# Reading a Nanobody Interface on TsaE, One Substitution at a Time

Target, the ATPase subunit TsaE from Candidatus Legionella polyplacis: MKKKYFFKILSKRCFQSIIRQLVKVLIPPLILTFSGNIGVGKTTLIRILLKNMGIRDKVVSPTFSIVESYQNSMKNINIYHFDFYRINNICELDNIEIMDYLLQNSVCCIEWPEVIYPFIKKYVDLNFVLSLYEWGRLLSLQCLSKKGEIIMSKLGFYL

Starting nanobody: QVQLQESGGGLVQAGGSLRLSCATSTHISDILVIAWFRQAPGKEREFVAVLVIVSGETDYANSVKNRFTISRDNAKNTVYLQMNSLKPEDTAVYYCAAGGYYVEVPNPKFYSNWGQGTQVTVSS

Here is the predicted structure of the unmutated complex.
């Protein structure tokens, strides 16, 4: 059974605190997927993540452009933010060599991964699922790789 | 702080069924997850099943999948573990545990509140 983690998120401040701690234990290269209904906070999560990785650019979801690139020049690592919201099947991505991004020494943050998930699942380290409730948000993390398990084990140490 | 009390354990023949109950001292809606763990003599405590309260999501250890079902009754603030097709290797003390704001599902270290346990013995 793959390890799962659940966080009951009662406030935006709690959300930011958890992500700040998570960044301290991330080990690039990484492939991260983000699922949840529209408006639940996936892009906000990614924005906070990238800010804590040292990205000063404005982070917006690349819903129309499919992918946005950022560079942390101090670490010499590329960060790619994908959004597949408008993609209904894999054939719509024929002109994007997704594997070229996934195989780099980089951090990939993938929103709306469902359409391509069967093709990339074995490369994913952590799967984030956000759900919105009256009291706040439920964040579910599933470790899909050994690296993902190591990262989440280290996070438990800091929490 | 939530208090948990298990009941429903006992002696049963192989192939039989038991239903364990985990009563909570607070409204079950205040709890993130309720899980069942078990500990056989001389072994470490192992994960059996989890219920994520707000979503209703469930998950099971491979050894009990399709035989055990976790469920809840909000009116009674109680979580159940229905155990069917019991085997001698299911013999253990069964514990319910509650997770608050953060849990790693199969790891007992991340559950903040535990019941005292109920013995289940399956004879061959």

## The site on the target

TsaE belongs to the machinery that makes a conserved modification on certain tRNAs. The nanobody sits against its N-terminal strand, K4 to F7 and on to K8, with M1 and K3 just before it and L10 just after. Y133, W135 and L138 lie to one side, and G156 and L159 come from the C-terminal end. The surface is mostly greasy and aromatic, but studded with lysines.

In the starting design, CDR3 runs along that strand. Y101, V103 and V105 form backbone hydrogen bonds with the target's K8, F6 and K4. From CDR2, E57 makes a salt bridge with K4, while E104 in CDR3 makes one with K3. Residues are numbered sequentially along each chain, not by an antibody scheme.

All structures and outcomes here were calculated, not measured, and any effect on binding would need testing at the bench.

## CDR3 along the strand, and its neighbors

The first design carried V105T. V105 sits in CDR3, where its backbone pairs with K4 and its side chain rests on K4 and F6. The change was computed to be unfavorable, so the template stayed as it was. The model gave no reliable placement for T105. A plausible reason is polarity: threonine is about valine's size but brings a hydroxyl to a greasy contact.

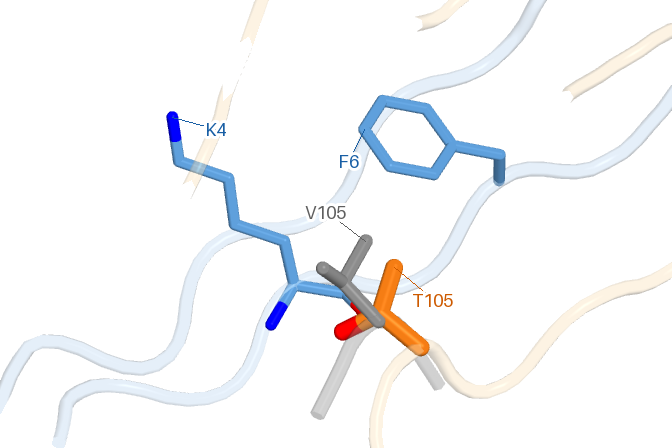
V105T with the target's K4 and F6; the old side chain is gray, the new one orange and the target's residues blue. These views use one predicted model apiece and draw its polar contacts as dashes; the text goes by what most predictions agree on, which may be fewer bonds.

The next design paired V33N with D59N. V33, in CDR1, lightly touched F6; D59, in CDR2, made slight contact with M1 and K4. The modelled interface deteriorated, and neither substitution was kept. Neither asparagine was placed with confidence. Losing a negative charge near K4 may have contributed, but the pair cannot be separated.

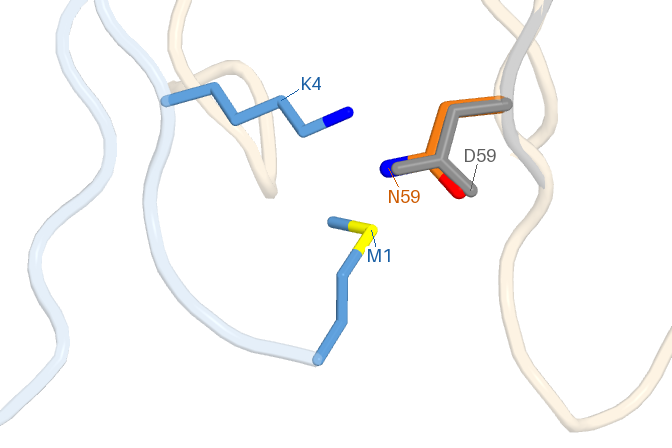
D59N laid onto the earlier design's pose, with the target's M1 and K4.

## The two ends of CDR3

G100R/F110Y changed both ends of the loop. G100 had no steady contact with the target, while F110 lay against G156. Together they were computed to be favorable, and both entered the template. R100 only grazed K8, whereas the side chain of Y110 formed a hydrogen bond to the backbone of G156. That new bond, which phenylalanine cannot make, is the likelier source of the gain, though the arginine's share is unknown.

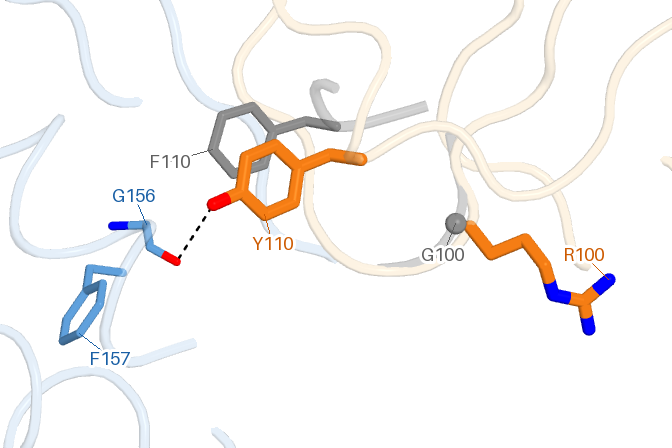
G100R and F110Y with the target's G156 and F157.

V105T was then tried on this new template, where V105 still paired with K4 and packed against K4 and F6. It was computed to be strongly unfavorable, and valine stayed. Again T105 had no trustworthy placement, and the same inference applies: a polar group suits this greasy spot poorly.

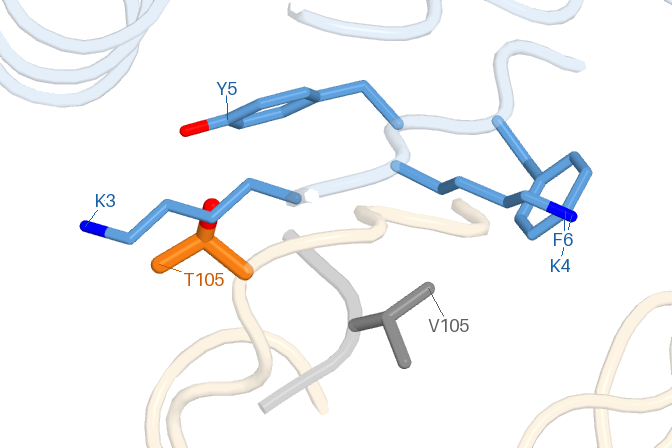
V105T laid onto the earlier design's pose, with the target's K3, K4, Y5 and F6.

## The CDR2 tip beside Y133 and W135

V54A trimmed a side chain at the tip of CDR2, where V54 packed against both Y133 and W135. The modelled interface improved, and A54 joined the template. A54 kept its contact with Y133 but lost the one with W135, while nearby V52 gained contact with L138. The smaller side chain may let CDR2 settle closer on that side.

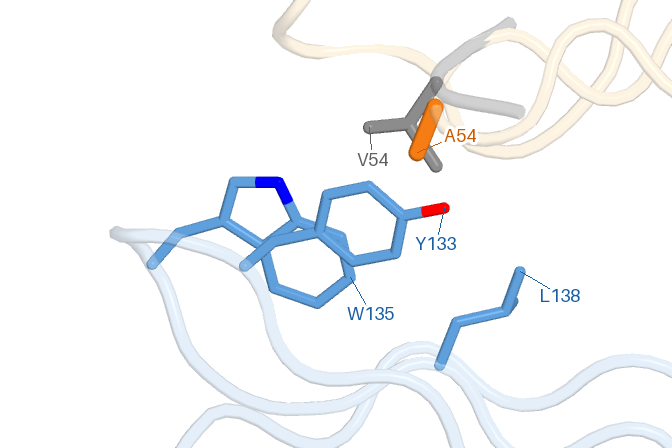
V54A with the target's Y133, W135 and L138.

With A54 in place, V105T came up once more, against the same K4 and F6 contacts. The modelled interface deteriorated badly, and the template was unchanged. T105 was once more without a dependable position, so the idea of a polarity mismatch remains an inference, not something seen in contacts.

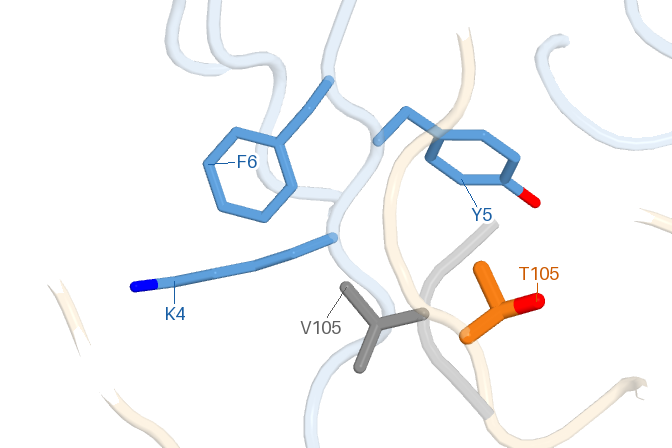
V105T laid onto the earlier design's pose, with the target's K4, Y5 and F6.

V33S/Y110F came next. V33 still brushed F6, and Y110 now packed against G156; the second change restored the starting phenylalanine. This pair was computed to be heavily unfavorable and was dropped. Neither new residue was placed reliably. Phenylalanine gives up the tyrosine's hydroxyl and serine adds polarity near F6, but the result does not say which mattered more.

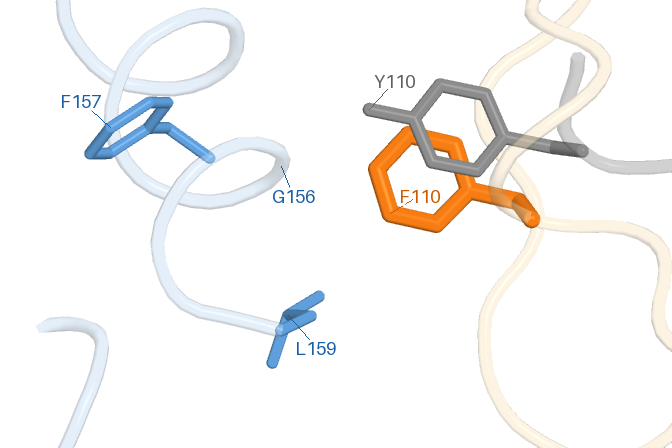
Y110F with the target's G156, F157 and L159.

V52P/Y101H altered CDR2 and CDR3 together. V52 packed against F6 and L138; Y101 paired through its backbone with K8 and packed against L10. The outcome was a large predicted loss, and the template held. P52 kept F6 but not L138, and H101 kept only its backbone bond. V33 and S55 gained contacts, with F6 and Y133, yet E57 lost its salt bridge with K4. That lost charge pairing is a reasonable suspect, though neither substitution can be singled out.

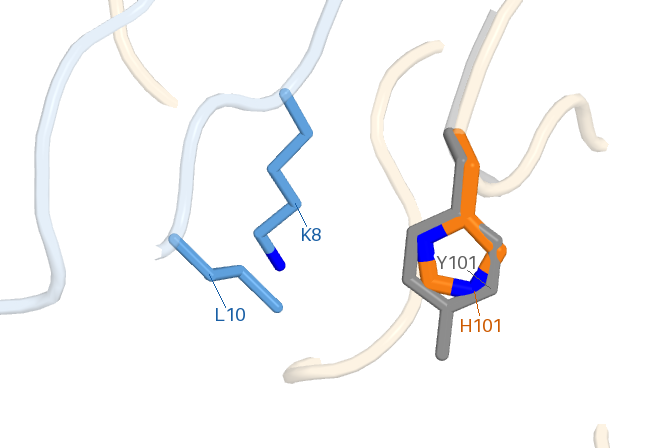
Y101H with the target's K8 and L10.

A54D/V105T followed. A54 lay against Y133, and V105 held its usual place on K4 and F6. The pair was computed to be very unfavorable, and neither was adopted. Neither residue had a confident position. V105T had already fared poorly alone, so this design says little about D54, although a charge beside aromatic Y133 and W135 is an unpromising fit.

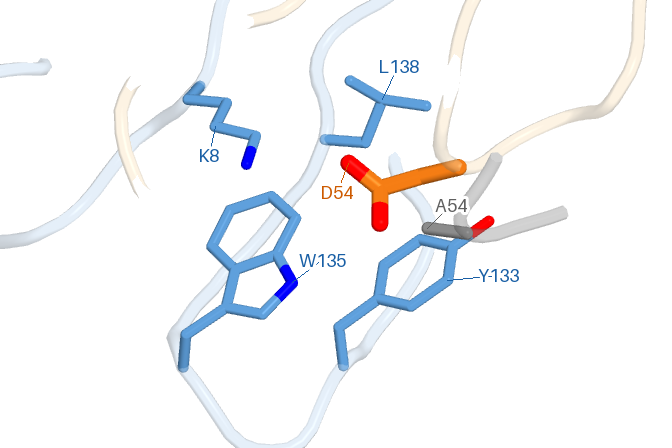
A54D with the target's K8, Y133, W135 and L138.

## CDR1 and the K8 end of the strand

D30N isolated one CDR1 residue. D30's backbone made a hydrogen bond to K8. The substitution was computed to be unfavorable, and aspartate stayed. N30 made only slight contact with K8, and two other contacts disappeared: L32 with F7 and V52 with L138. Asparagine removes a negative charge close to a lysine, which may explain part of the loss.

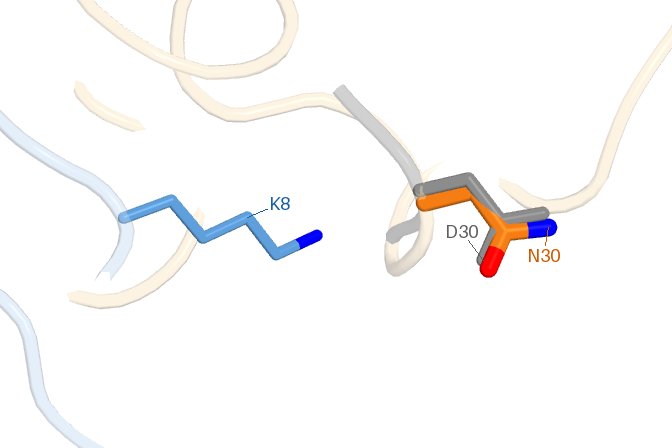
D30N with the target's K8.

V33A/Y101L changed two residues flanking the strand. V33 skimmed F6, while Y101 combined its backbone pairing to K8 with packing against L10. The pair was computed to be favorable, and both substitutions were carried forward. Yet A33 had no steady contact, and L101 kept the backbone bond while losing L10. The listed contacts do not explain the gain.

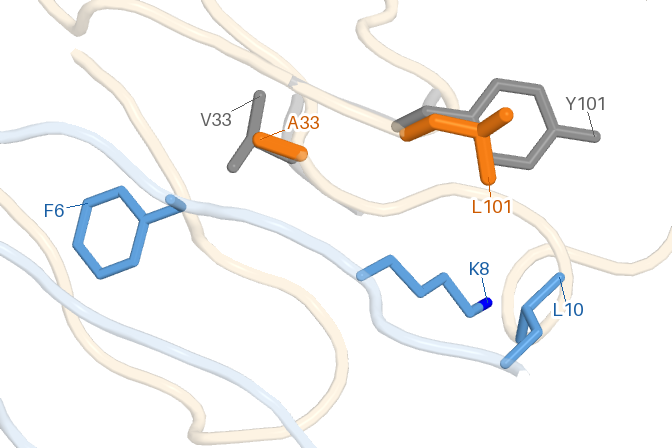
V33A and Y101L with the target's F6, K8 and L10.

## CDR3 near M1 and K3

V105F tested a larger greasy side chain at the position that pairs with K4 and packs against K4 and F6. The modelled interface deteriorated, so V105 remained. F105 still packed against F6, but the backbone bond and the packing with K4 were gone. The aromatic ring is probably too bulky to keep both.

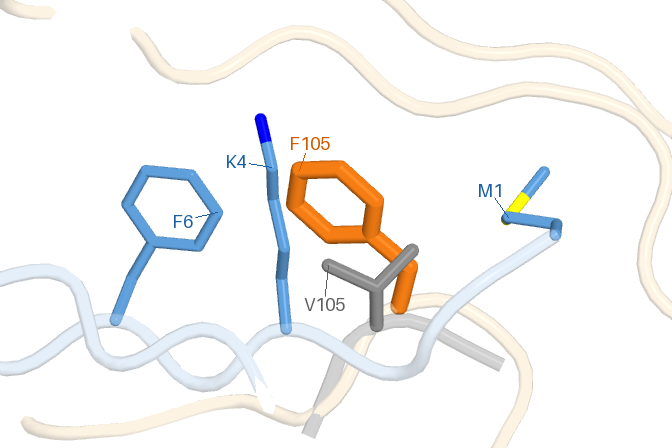
V105F with the target's M1, K4 and F6.

P106T changed the neighboring residue, where P106 made only light contact with M1. It was computed to be favorable, and T106 entered the template. T106 packed properly against M1 and E104 gained packing against K3, although Y102 lost its contact with Y5. Fuller contact with M1 is the simplest explanation.

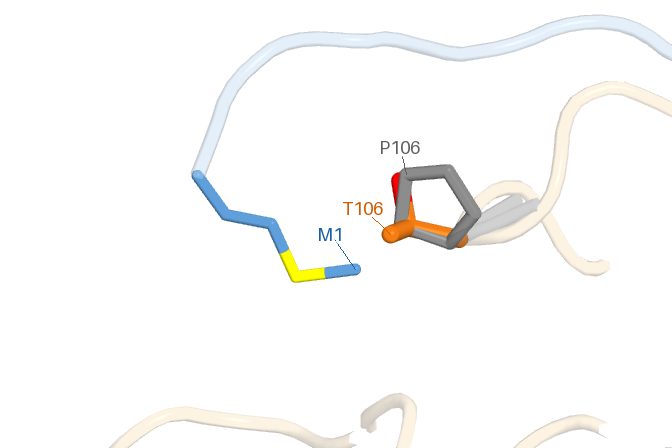
P106T with the target's M1.

T106D then put a negative charge at that same spot beside M1. The predicted effect was essentially neutral, and T106 was retained. D106 packed against M1 and K3 and formed a salt bridge with K3. E104 gained a hydrogen bond to Y5 but lost its packing on K3. The new charge pairing may simply have been offset by its costs.

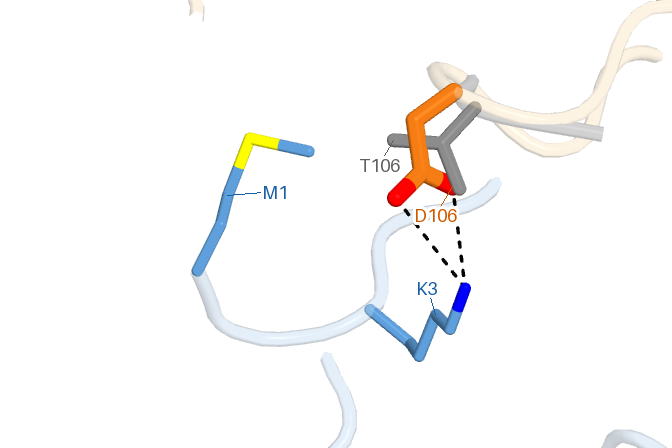
T106D with the target's M1 and K3.

## Back to the CDR2 tip

A54R placed a long, charged side chain where A54 packed against Y133 and W135 and made a backbone hydrogen bond to Y133. It was computed to be unfavorable, and alanine stayed. R54 kept both packing contacts and gained a salt bridge with E134, but its backbone bond was no longer seen, nor were the contacts of L32 with F7 and V52 with L138. The arginine's bulk may have disturbed the surrounding fit.

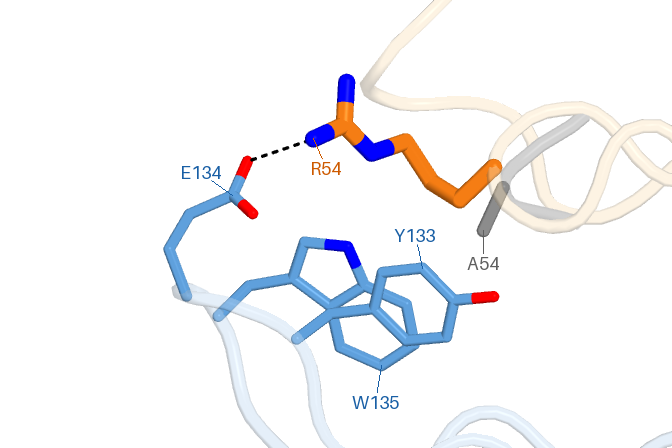
A54R with the target's Y133, E134 and W135.

## The resulting design

The overall best is therefore the template after P106T, carrying V33A, V54A, G100R, Y101L, P106T and F110Y. It was computed to be far more favorable than the starting design.

Final nanobody: QVQLQESGGGLVQAGGSLRLSCATSTHISDILAIAWFRQAPGKEREFVAVLVIASGETDYANSVKNRFTISRDNAKNTVYLQMNSLKPEDTAVYYCAAGRLYVEVTNPKYYSNWGQGTQVTVSS

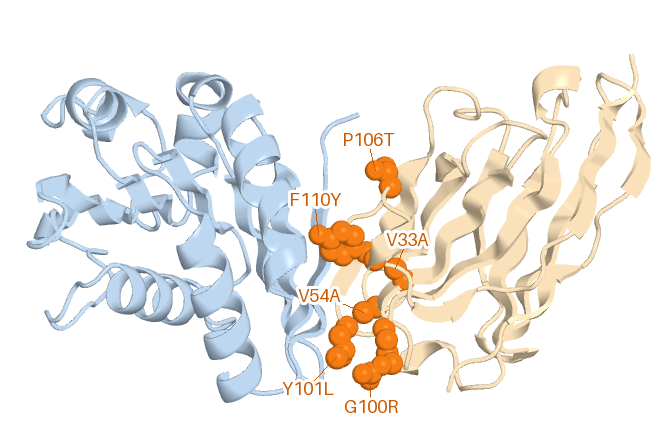
The whole final complex, with the target in pale blue, the binder in pale orange and the side chains that differ from the start as orange spheres.

## What this target wants from a binder

The predictions favor a CDR3 that pairs with the target's strand through its backbone at 101, 103 and 105. Position 105 is the clearest lesson: valine outscored both polar threonine and bulky phenylalanine. At 101, leucine did well and histidine poorly, each alongside another change, so a greasy residue is a tentative preference.

At the CDR2 tip, small, uncharged alanine is favored at 54. Valine and arginine scored worse there; aspartate did too, but only in company with V105T. Position 52 is best left as valine, with the caution that proline was tested only in a pair.

The lysines favor acidic partners: D30 near K8, E57 with K4, E104 near K3, and perhaps D59 near K4. An added acid at 106 brought no further gain over threonine, so more charge is not automatically better.

At 110, tyrosine is favored over phenylalanine beside G156, although both comparisons included a second change. At 33, small and nonpolar looks safer than asparagine or serine, again from paired substitutions. Above all, the predictions advise against putting polar or oversized side chains where CDR3 lies on K4 and F6.